The target was a phosphoesterase from Verrucomicrobiota, with this sequence: MSEHGIAVISDTHGKVPNRLLDHIASAEEIWHLGDVTRPDILIPIQNLGRPLFVVQGNCDPYGAWPKTRTLERNGFTFHLQHLPPHGFLPGVTAILYGHLHQPLDDDCQGTRALNPGAVTGPRNGSSSSFAWLRFPKPNQWSWEVEAI

The starting design was a 68-residue minibinder: QPQRPSFFRDDGGRPRPPPRAELEAYAARLEAAIERMERNGVPEQKRDIYAALRRELEAVRQYLAENQ

Computed backbone of the complex, before any changes:
């Protein structure tokens, strides 16, 4: 069956290129880590017919999205926020964040912190990117950044 | 930092509106998307996006009305 995962995207800044839609068409869910900017860019993502979760970025209209979300999948807990984490967060598998426009996989004082990069305006020599969050086995998860 | 409408162009300088024809086309796209969602029903998981699209349409319509 589908071996799909969750597509984690961030920093679209008013653009959803067709190549992104092709990459994420098979996703079971889409998580957007903020800086959507114009909300109409979510329409083609919504038209994929999969659950879509969004958190508030600093360039989003005031109050458009929750500032954070905590989501549990396959027994693992993910904390979604736009801005970089600044400390240990107990009880979560990883913090997922955006803002820096660069894919990152760091340790934040004992909490794993993951950035999928930016759909628009990558920085520091990176490509536009997103990430796959997958659960290949019970009690296992994986994170894979994919260039757009 | 001043709040700006999401539909203003942001090219690193002072934010400015797109041409009126683009805003009118944008409003039409928002209207069509909202109407489709209303016909199909708006389940709980789509409520945030639906509300955001409605607020955006209202903001565009208000801007167009105020800046004829």
């Amino acid at each position: 069956m589908s071996e799909h995962g969750i597509a984690v995207i961030s920093d679209t800044h008013g653009k959803v290129p067709n190549r992104l839609l092709d990459h994420i068409a098979s996703a079971e869910e889409i998580w957007h880590l903020g800086d959507v900017t114009r909300p109409d860019i979510l329409i083609p993502i919504q038209n994929l017919g999969r659950p879509l979760f969004v958190v508030q970025g600093n360039c989003d209209p005031y109050g458009a999205w929750p500032k954070t979300r905590t989501l549990e999948r396959n027994g693992f807990t993910f904390h979604l926020q736009h801005l970089p984490p600044h400390g240990f967060l107990p009880g979560v598998t990883a913090i997922l964040y955006g803002h820096l426009h660069q894919p990152l996989d760091d340790d934040c004082q004992g909490t794993r912190a993951l950035n999928p990069g930016a759909v628009t305006g990558p920085r520091n020599g990176s490509s536009s990117s997103f990430a796959w969050l997958r659960f290949p086995k019970p009690n296992q998860w994986s994170w894979e950044v994919e260039a757009i | 930092q001043p709040q700006r409408p999401s539909f203003f162009r942001d090219d690193g300088g002072r934010p400015r509106p797109p041409p009126r024809a683009e805003l009118e086309a944008y409003a039409a796209r928002l209207e069509a998307a909202i109407e489709r969602m209303e016909r199909n029903g708006v389940p709980e998981q789509k409520r945030d996006i639906y509300a955001a699209l409605r607020r955006e349409l209202e903001a565009v319509r208000q801007y167009l009305a105020e800046n004829q």

The site on the target comprised a helical stretch carrying Pro39, Asp40, Leu42, Ile43 and Gln46, a strand containing Leu52, and neighbouring loops bearing Arg38 and Trp65. All structures and binding effects were computed, and none was measured experimentally. Each trial was built on and compared with the best design so far, called the parent sequence. Mutations always refer to the binder.

Trial 1 combined Lys46Gln, at a loop residue resting on target Gln46, with Ile49Ser, at a second-helix residue contacting target Gln46, Leu52 and Trp65. The variant was predicted to bind worse and could not be placed reliably. Serine may have been too small and polar for this largely hydrophobic patch, though neither mutation was isolated.

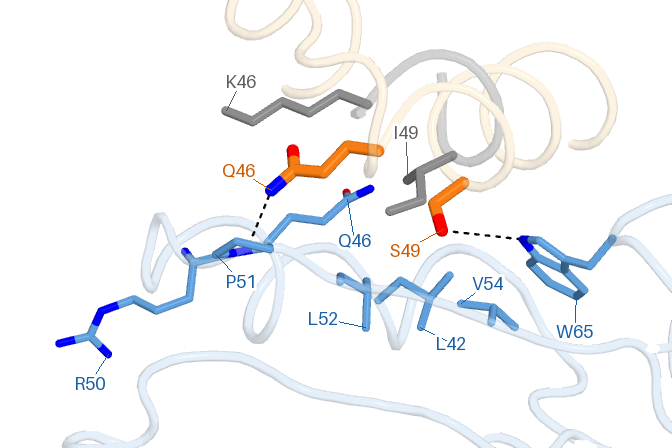
Ile49Ser and Lys46Gln near target Gln46, Leu52 and Trp65, with old side chains gray, new ones orange and target residues blue. Each close-up shows one of several predicted models, with close polar atoms joined by dashes; the text goes by what most predictions agree on, which may be fewer bonds.

Trial 2 paired Ser6Tyr with Arg29His. The loop serine had touched target Thr37 and Pro61, while the first-helix arginine formed a salt bridge with target Asp40, close to target Arg38. The pair was predicted to be very harmful, and its binding geometry was uncertain. Crowding by tyrosine or loss of the bridge could have been responsible.

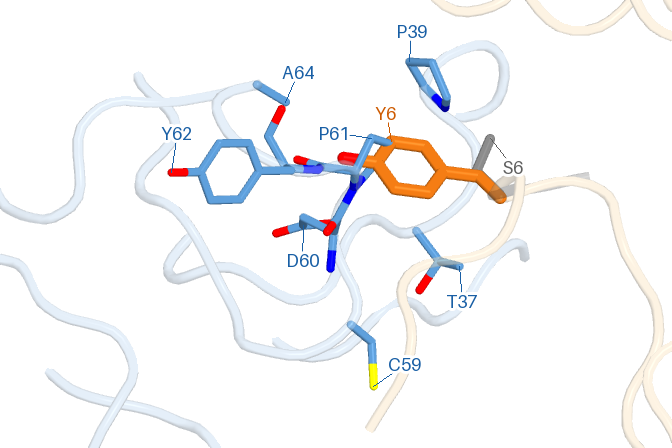
Ser6Tyr overlaid on the parent's pose, beside target Thr37 and Pro61.

In trial 3, Ala52Lys replaced a second-helix alanine lying against target Trp65. The modelled interaction became much weaker, with no dependable arrangement of the chains. A long, charged side chain probably fitted poorly where a methyl group had met the aromatic ring.

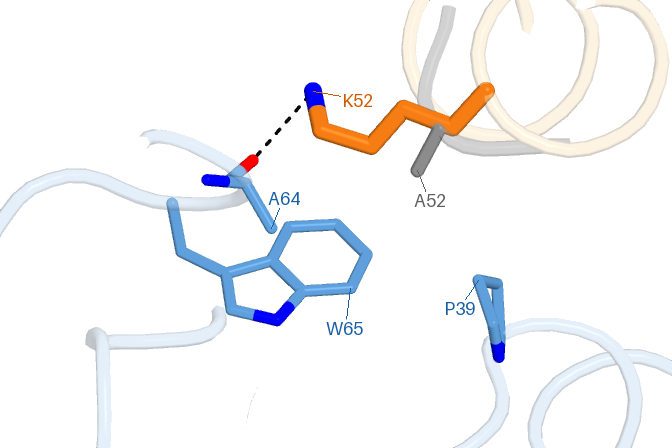
Ala52Lys with target Pro39, Ala64 and Trp65.

Trial 4 tested Ile49Leu, at the position contacting target Gln46, Leu52 and Trp65. This mutation was predicted to be helpful and entered the parent sequence. Leucine met target Leu42, Ile43 and Gln46, and binder Ala52 gained contact with target Pro39. The different branching apparently improved the fit against the target helix while preserving hydrophobicity.

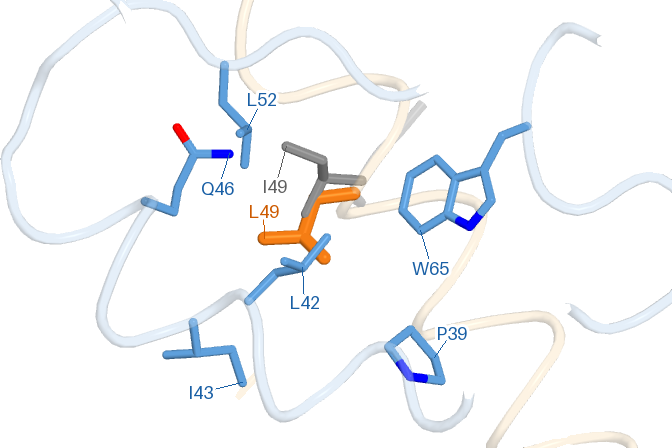
Ile49Leu among target Leu42, Ile43, Gln46, Leu52 and Trp65.

Trial 5 introduced Gln45Asp and Arg55Tyr. The loop glutamine had grazed target Gln46 and Leu52, and the second-helix arginine had hydrogen-bonded to the backbone of target Ala64. The mutations were predicted to destabilize the complex greatly. Aspartate remained peripheral, while tyrosine contacted target Pro61 and Tyr62, bonding to the latter's backbone. Binder Gln3 lost its backbone hydrogen bond to target Asp60. The lost bonds or the more negative charge may have outweighed the new contacts.

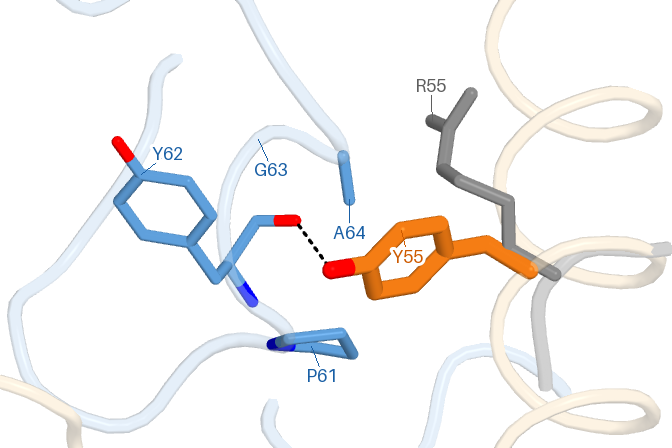
Arg55Tyr beside target Pro61, Tyr62 and Ala64.

In trial 6, Arg29Trp replaced the arginine near target Arg38, and Gln45Arg altered the glutamine skimming target Gln46 and Leu52. Predicted binding was far worse, and no reliable pose emerged. Any relief of repulsion between the arginines seemingly failed to offset tryptophan's bulk or the relocated charge.

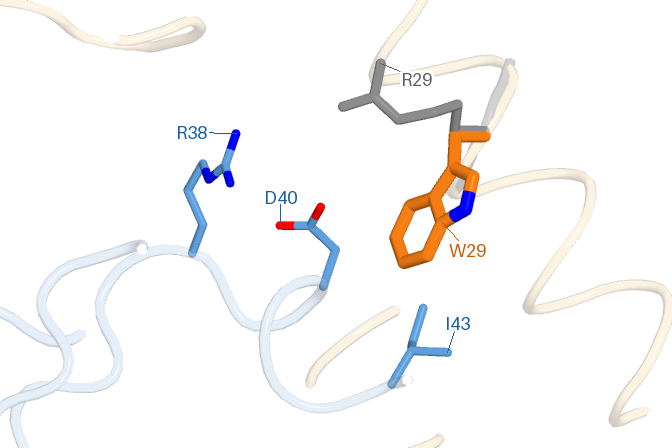
Arg29Trp overlaid on the parent's pose, near target Arg38 and Asp40.

Trial 7 combined Gln45Trp, at the same peripheral loop position, with Asp48Ile. The second-helix aspartate had rested on target Trp65 and formed a salt bridge with target Arg69. The modelled interaction weakened sharply, leaving the binder's placement unresolved. Removing the bridge was a plausible cause, although the large tryptophan could also have interfered.

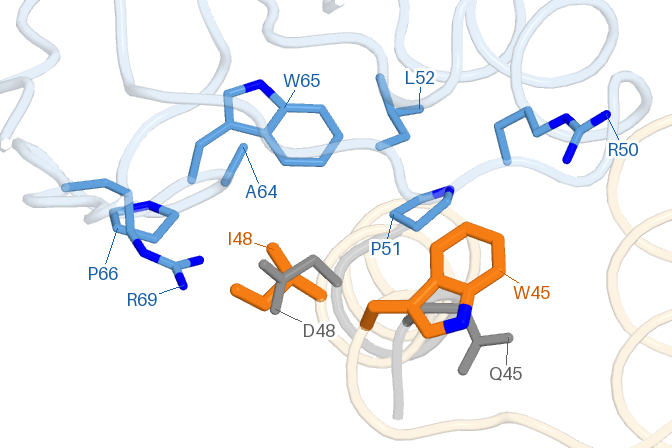
Asp48Ile and Gln45Trp with target Leu52, Trp65 and Arg69.

Trial 8 made Gln45Val and Arg55Glu, changing the lightly engaged glutamine and the arginine bonded to target Ala64. Together they were predicted to be harmful. Valine only brushed target Gln46, glutamate found no lasting partner, and binder Gln3 again lost its bond to target Asp60. The missing hydrogen bonds may have accounted for the decline.

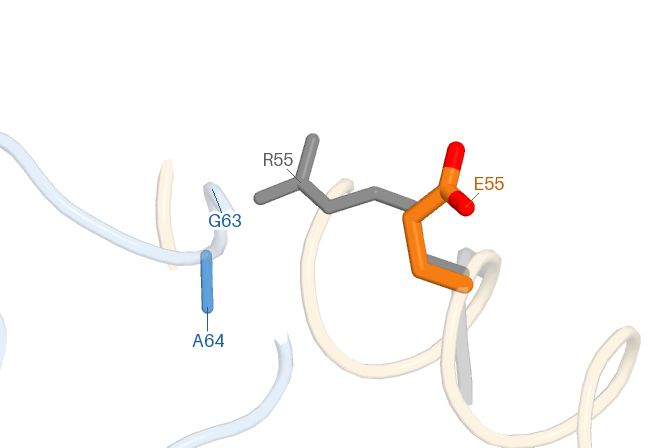
Arg55Glu near target Gly63 and Ala64.

Trial 9 reversed the charge next to target Arg38 with Arg29Glu. The variant was predicted to bind far worse and lacked a trustworthy pose. Although glutamate might have attracted that arginine, it may have been repelled by target Asp40. All the replacements tried at position 29 had removed a firm positive charge, suggesting that this acidic neighbour mattered more.

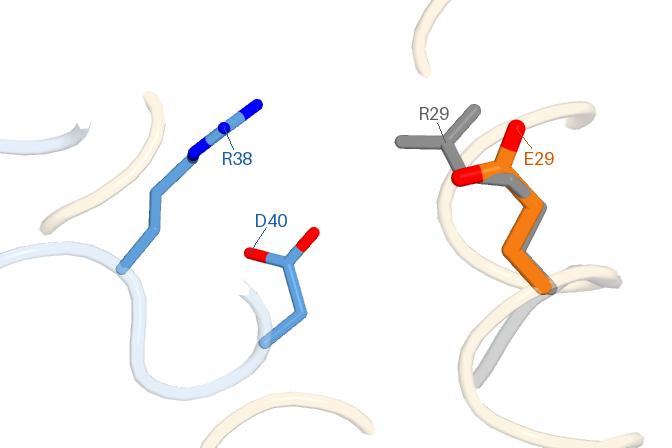
Arg29Glu overlaid on the parent's pose, with target Arg38 and Asp40.

In trial 10, Leu30Arg changed a first-helix leucine in marginal contact with target Asp40. It was predicted to destabilize the complex severely, and the binder could not be positioned with confidence. So slight a contact did not explain the result; the leucine may have supported the binder's own fold.

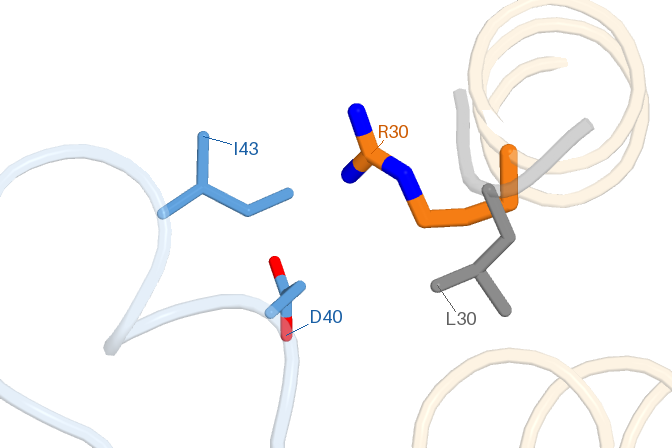
Leu30Arg beside target Asp40 and Ile43.

Trial 11 joined Tyr26Leu to Lys46His. The first-helix tyrosine had contacted target Arg38 and hydrogen-bonded to target Asp40, while the lysine lay against target Gln46. The modelled interaction became stronger, and both mutations were carried forward. Leucine still touched target Asp40; histidine rested on target Leu52 and bonded to the target backbone at Arg50 and Leu52. Binder Ala33, Gln45 and Glu56 gained contacts with target Ile43, Phe53 and Asp40, respectively, while binder Gln3 and Ser6 lost those with target Asp60 and Thr37. The benefit may therefore have reflected a broader resettling of the interface.

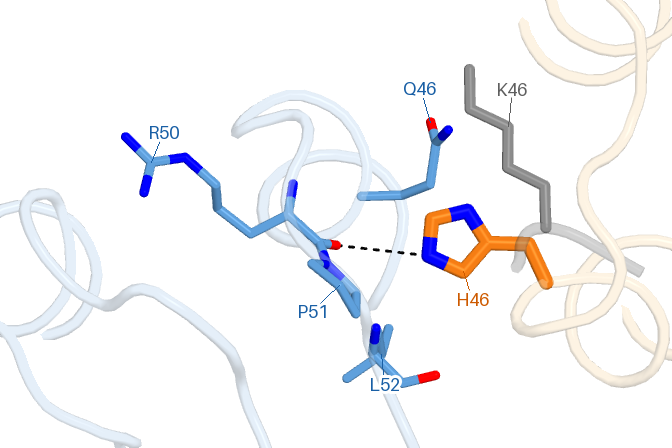
Lys46His with target Gln46, Arg50 and Leu52.

Trial 12 tested His46Leu, removing the side chain bonded to target Arg50 and Leu52. The mutation was predicted to be harmless but offered no gain, so the parent sequence stood. Leucine merely grazed target Gln46, and binder Gln45 lost contact with target Phe53. The histidine's bonds thus seemed dispensable, and the preceding gain may have owed more to Tyr26Leu or to removing the lysine.

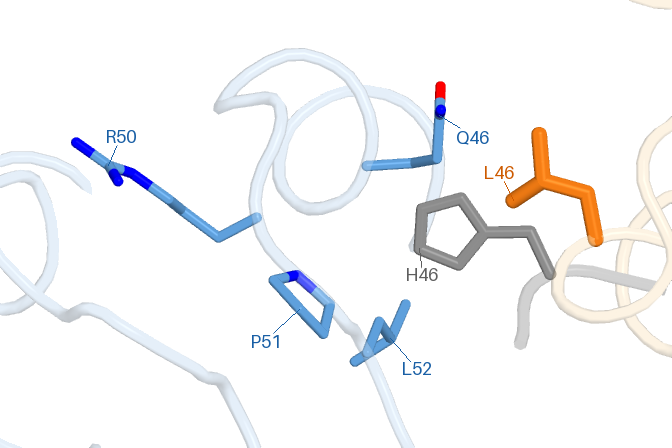
His46Leu near target Gln46, Arg50 and Leu52.

Trial 13 paired Phe7Glu, at a loop residue lying against target Arg38, with Asp48Met, at the partner of target Trp65 and Arg69. The design was predicted to bind worse. Methionine contacted target Trp65 and Pro66 but could not form the salt bridge. Glutamate made no stable contact, and binder Ser6 also parted from target Arg38. Losses at either site could have been responsible.

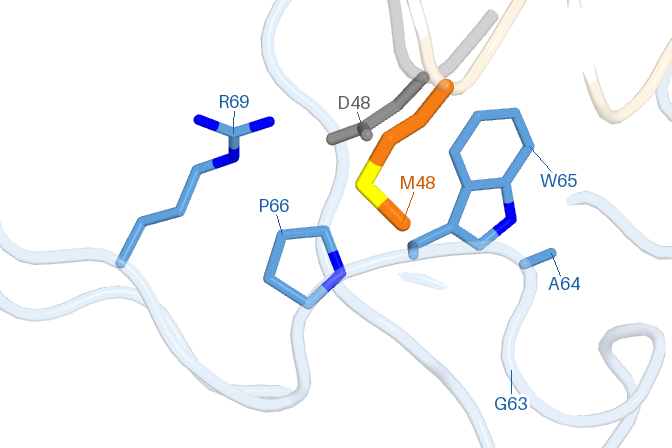
Asp48Met beside target Trp65, Pro66 and Arg69.

In trial 14, Glu56Lys replaced a second-helix glutamate that touched target Asp40 and hydrogen-bonded to its backbone despite their shared charge. The reversal was predicted to be very harmful, and no credible pose was found. Lysine's side chain cannot accept a hydrogen bond, so that bond probably mattered more than the repulsion.

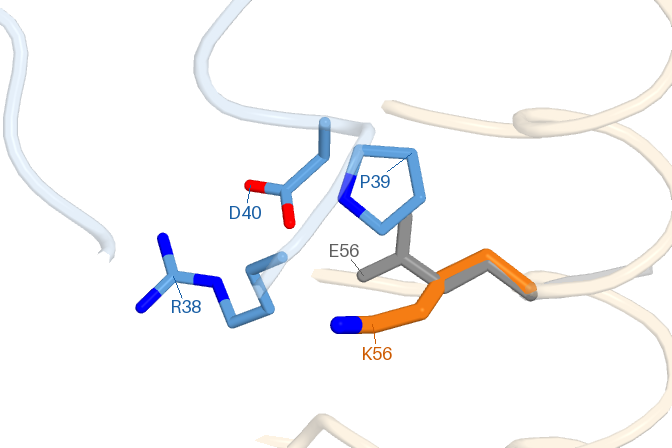
Glu56Lys overlaid on the parent's pose, near target Pro39 and Asp40.

Trial 15 combined His46Tyr with Arg55Glu. The histidine had bonded to target Arg50 and Leu52, whereas the arginine now only skimmed target Gly63 and Ala64. Predicted binding was essentially unchanged, and the parent sequence was retained. Tyrosine touched target Gln46 and kept the backbone bond to target Arg50, glutamate had no steady partner, and binder Gln45 left target Phe53. Both mutated positions appeared tolerant in this background.

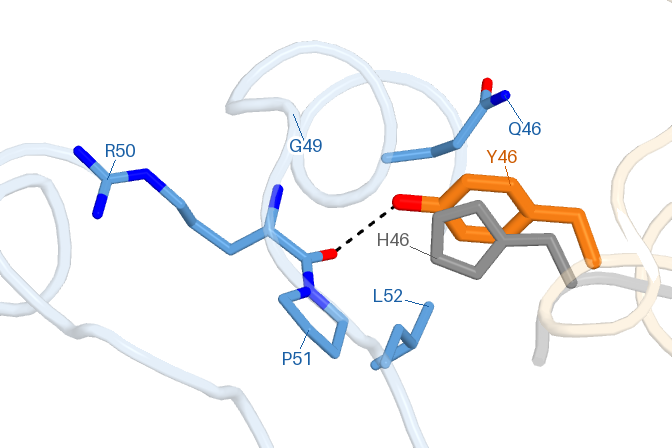
His46Tyr with target Gln46, Arg50 and Leu52.

Trial 16 introduced Leu49Ile and Leu53Tyr in the second helix. The first leucine had contacted target Leu42, Gln46 and Trp65, and the second target Pro39, Asp40 and Ile43. The pair was predicted to stabilize the complex and was kept. Isoleucine lay against target Leu52 and Trp65. Tyrosine preserved its predecessor's contacts and added hydrogen bonds to target Gln46 and the backbone of target Ile43, while binder Met37 also reached target Gln46. Its ring and hydroxyl plausibly suited this partly polar surface, though the two mutations' contributions were not separated.

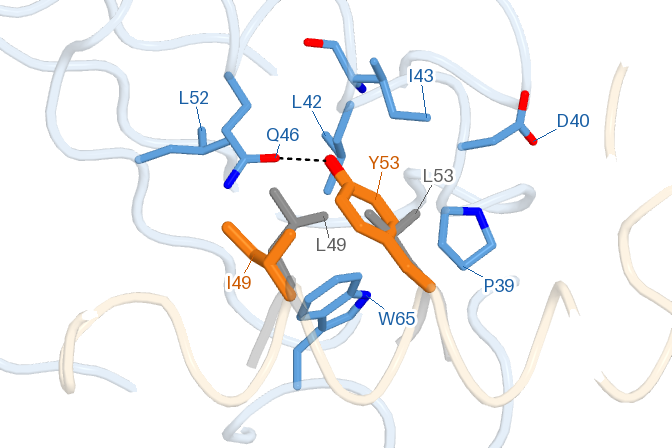
Leu53Tyr and Leu49Ile among target Pro39, Ile43, Gln46, Leu52 and Trp65.

This last design was the best overall and was predicted to bind far better than the start. With position 49 restored, it differed by Tyr26Leu, Lys46His and Leu53Tyr: QPQRPSFFRDDGGRPRPPPRAELEALAARLEAAIERMERNGVPEQHRDIYAAYRRELEAVRQYLAENQ

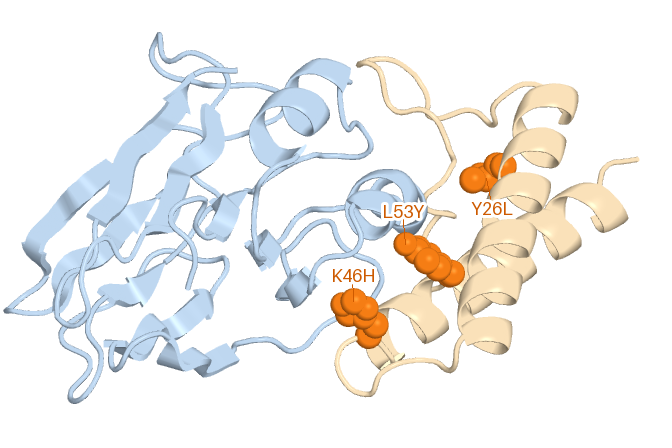
The final complex, with the target pale blue, the binder pale orange and side chains differing from the start as orange spheres.

Overall, the predictions favored a largely hydrophobic binder face over target Pro39, Ile43, Leu52 and Trp65. It consisted of alanines at 33 and 52, a branched nonpolar residue at 49 and, in the best design, a hydrogen-bonding tyrosine at 53, with leucines at 26 and 30 beside target Asp40. Around it, they favored Arg29 and Asp48 on the binder for salt bridges to target Asp40 and Arg69, and a hydrogen-bond acceptor at 56 for the target backbone. Binder position 46 accommodated histidine, leucine or tyrosine. The predictions argued most directly against long, positive side chains at 30 or 52 and charge reversals at 29 or 56, and, from paired mutations only, against serine at 49 or loss of the acid at 48.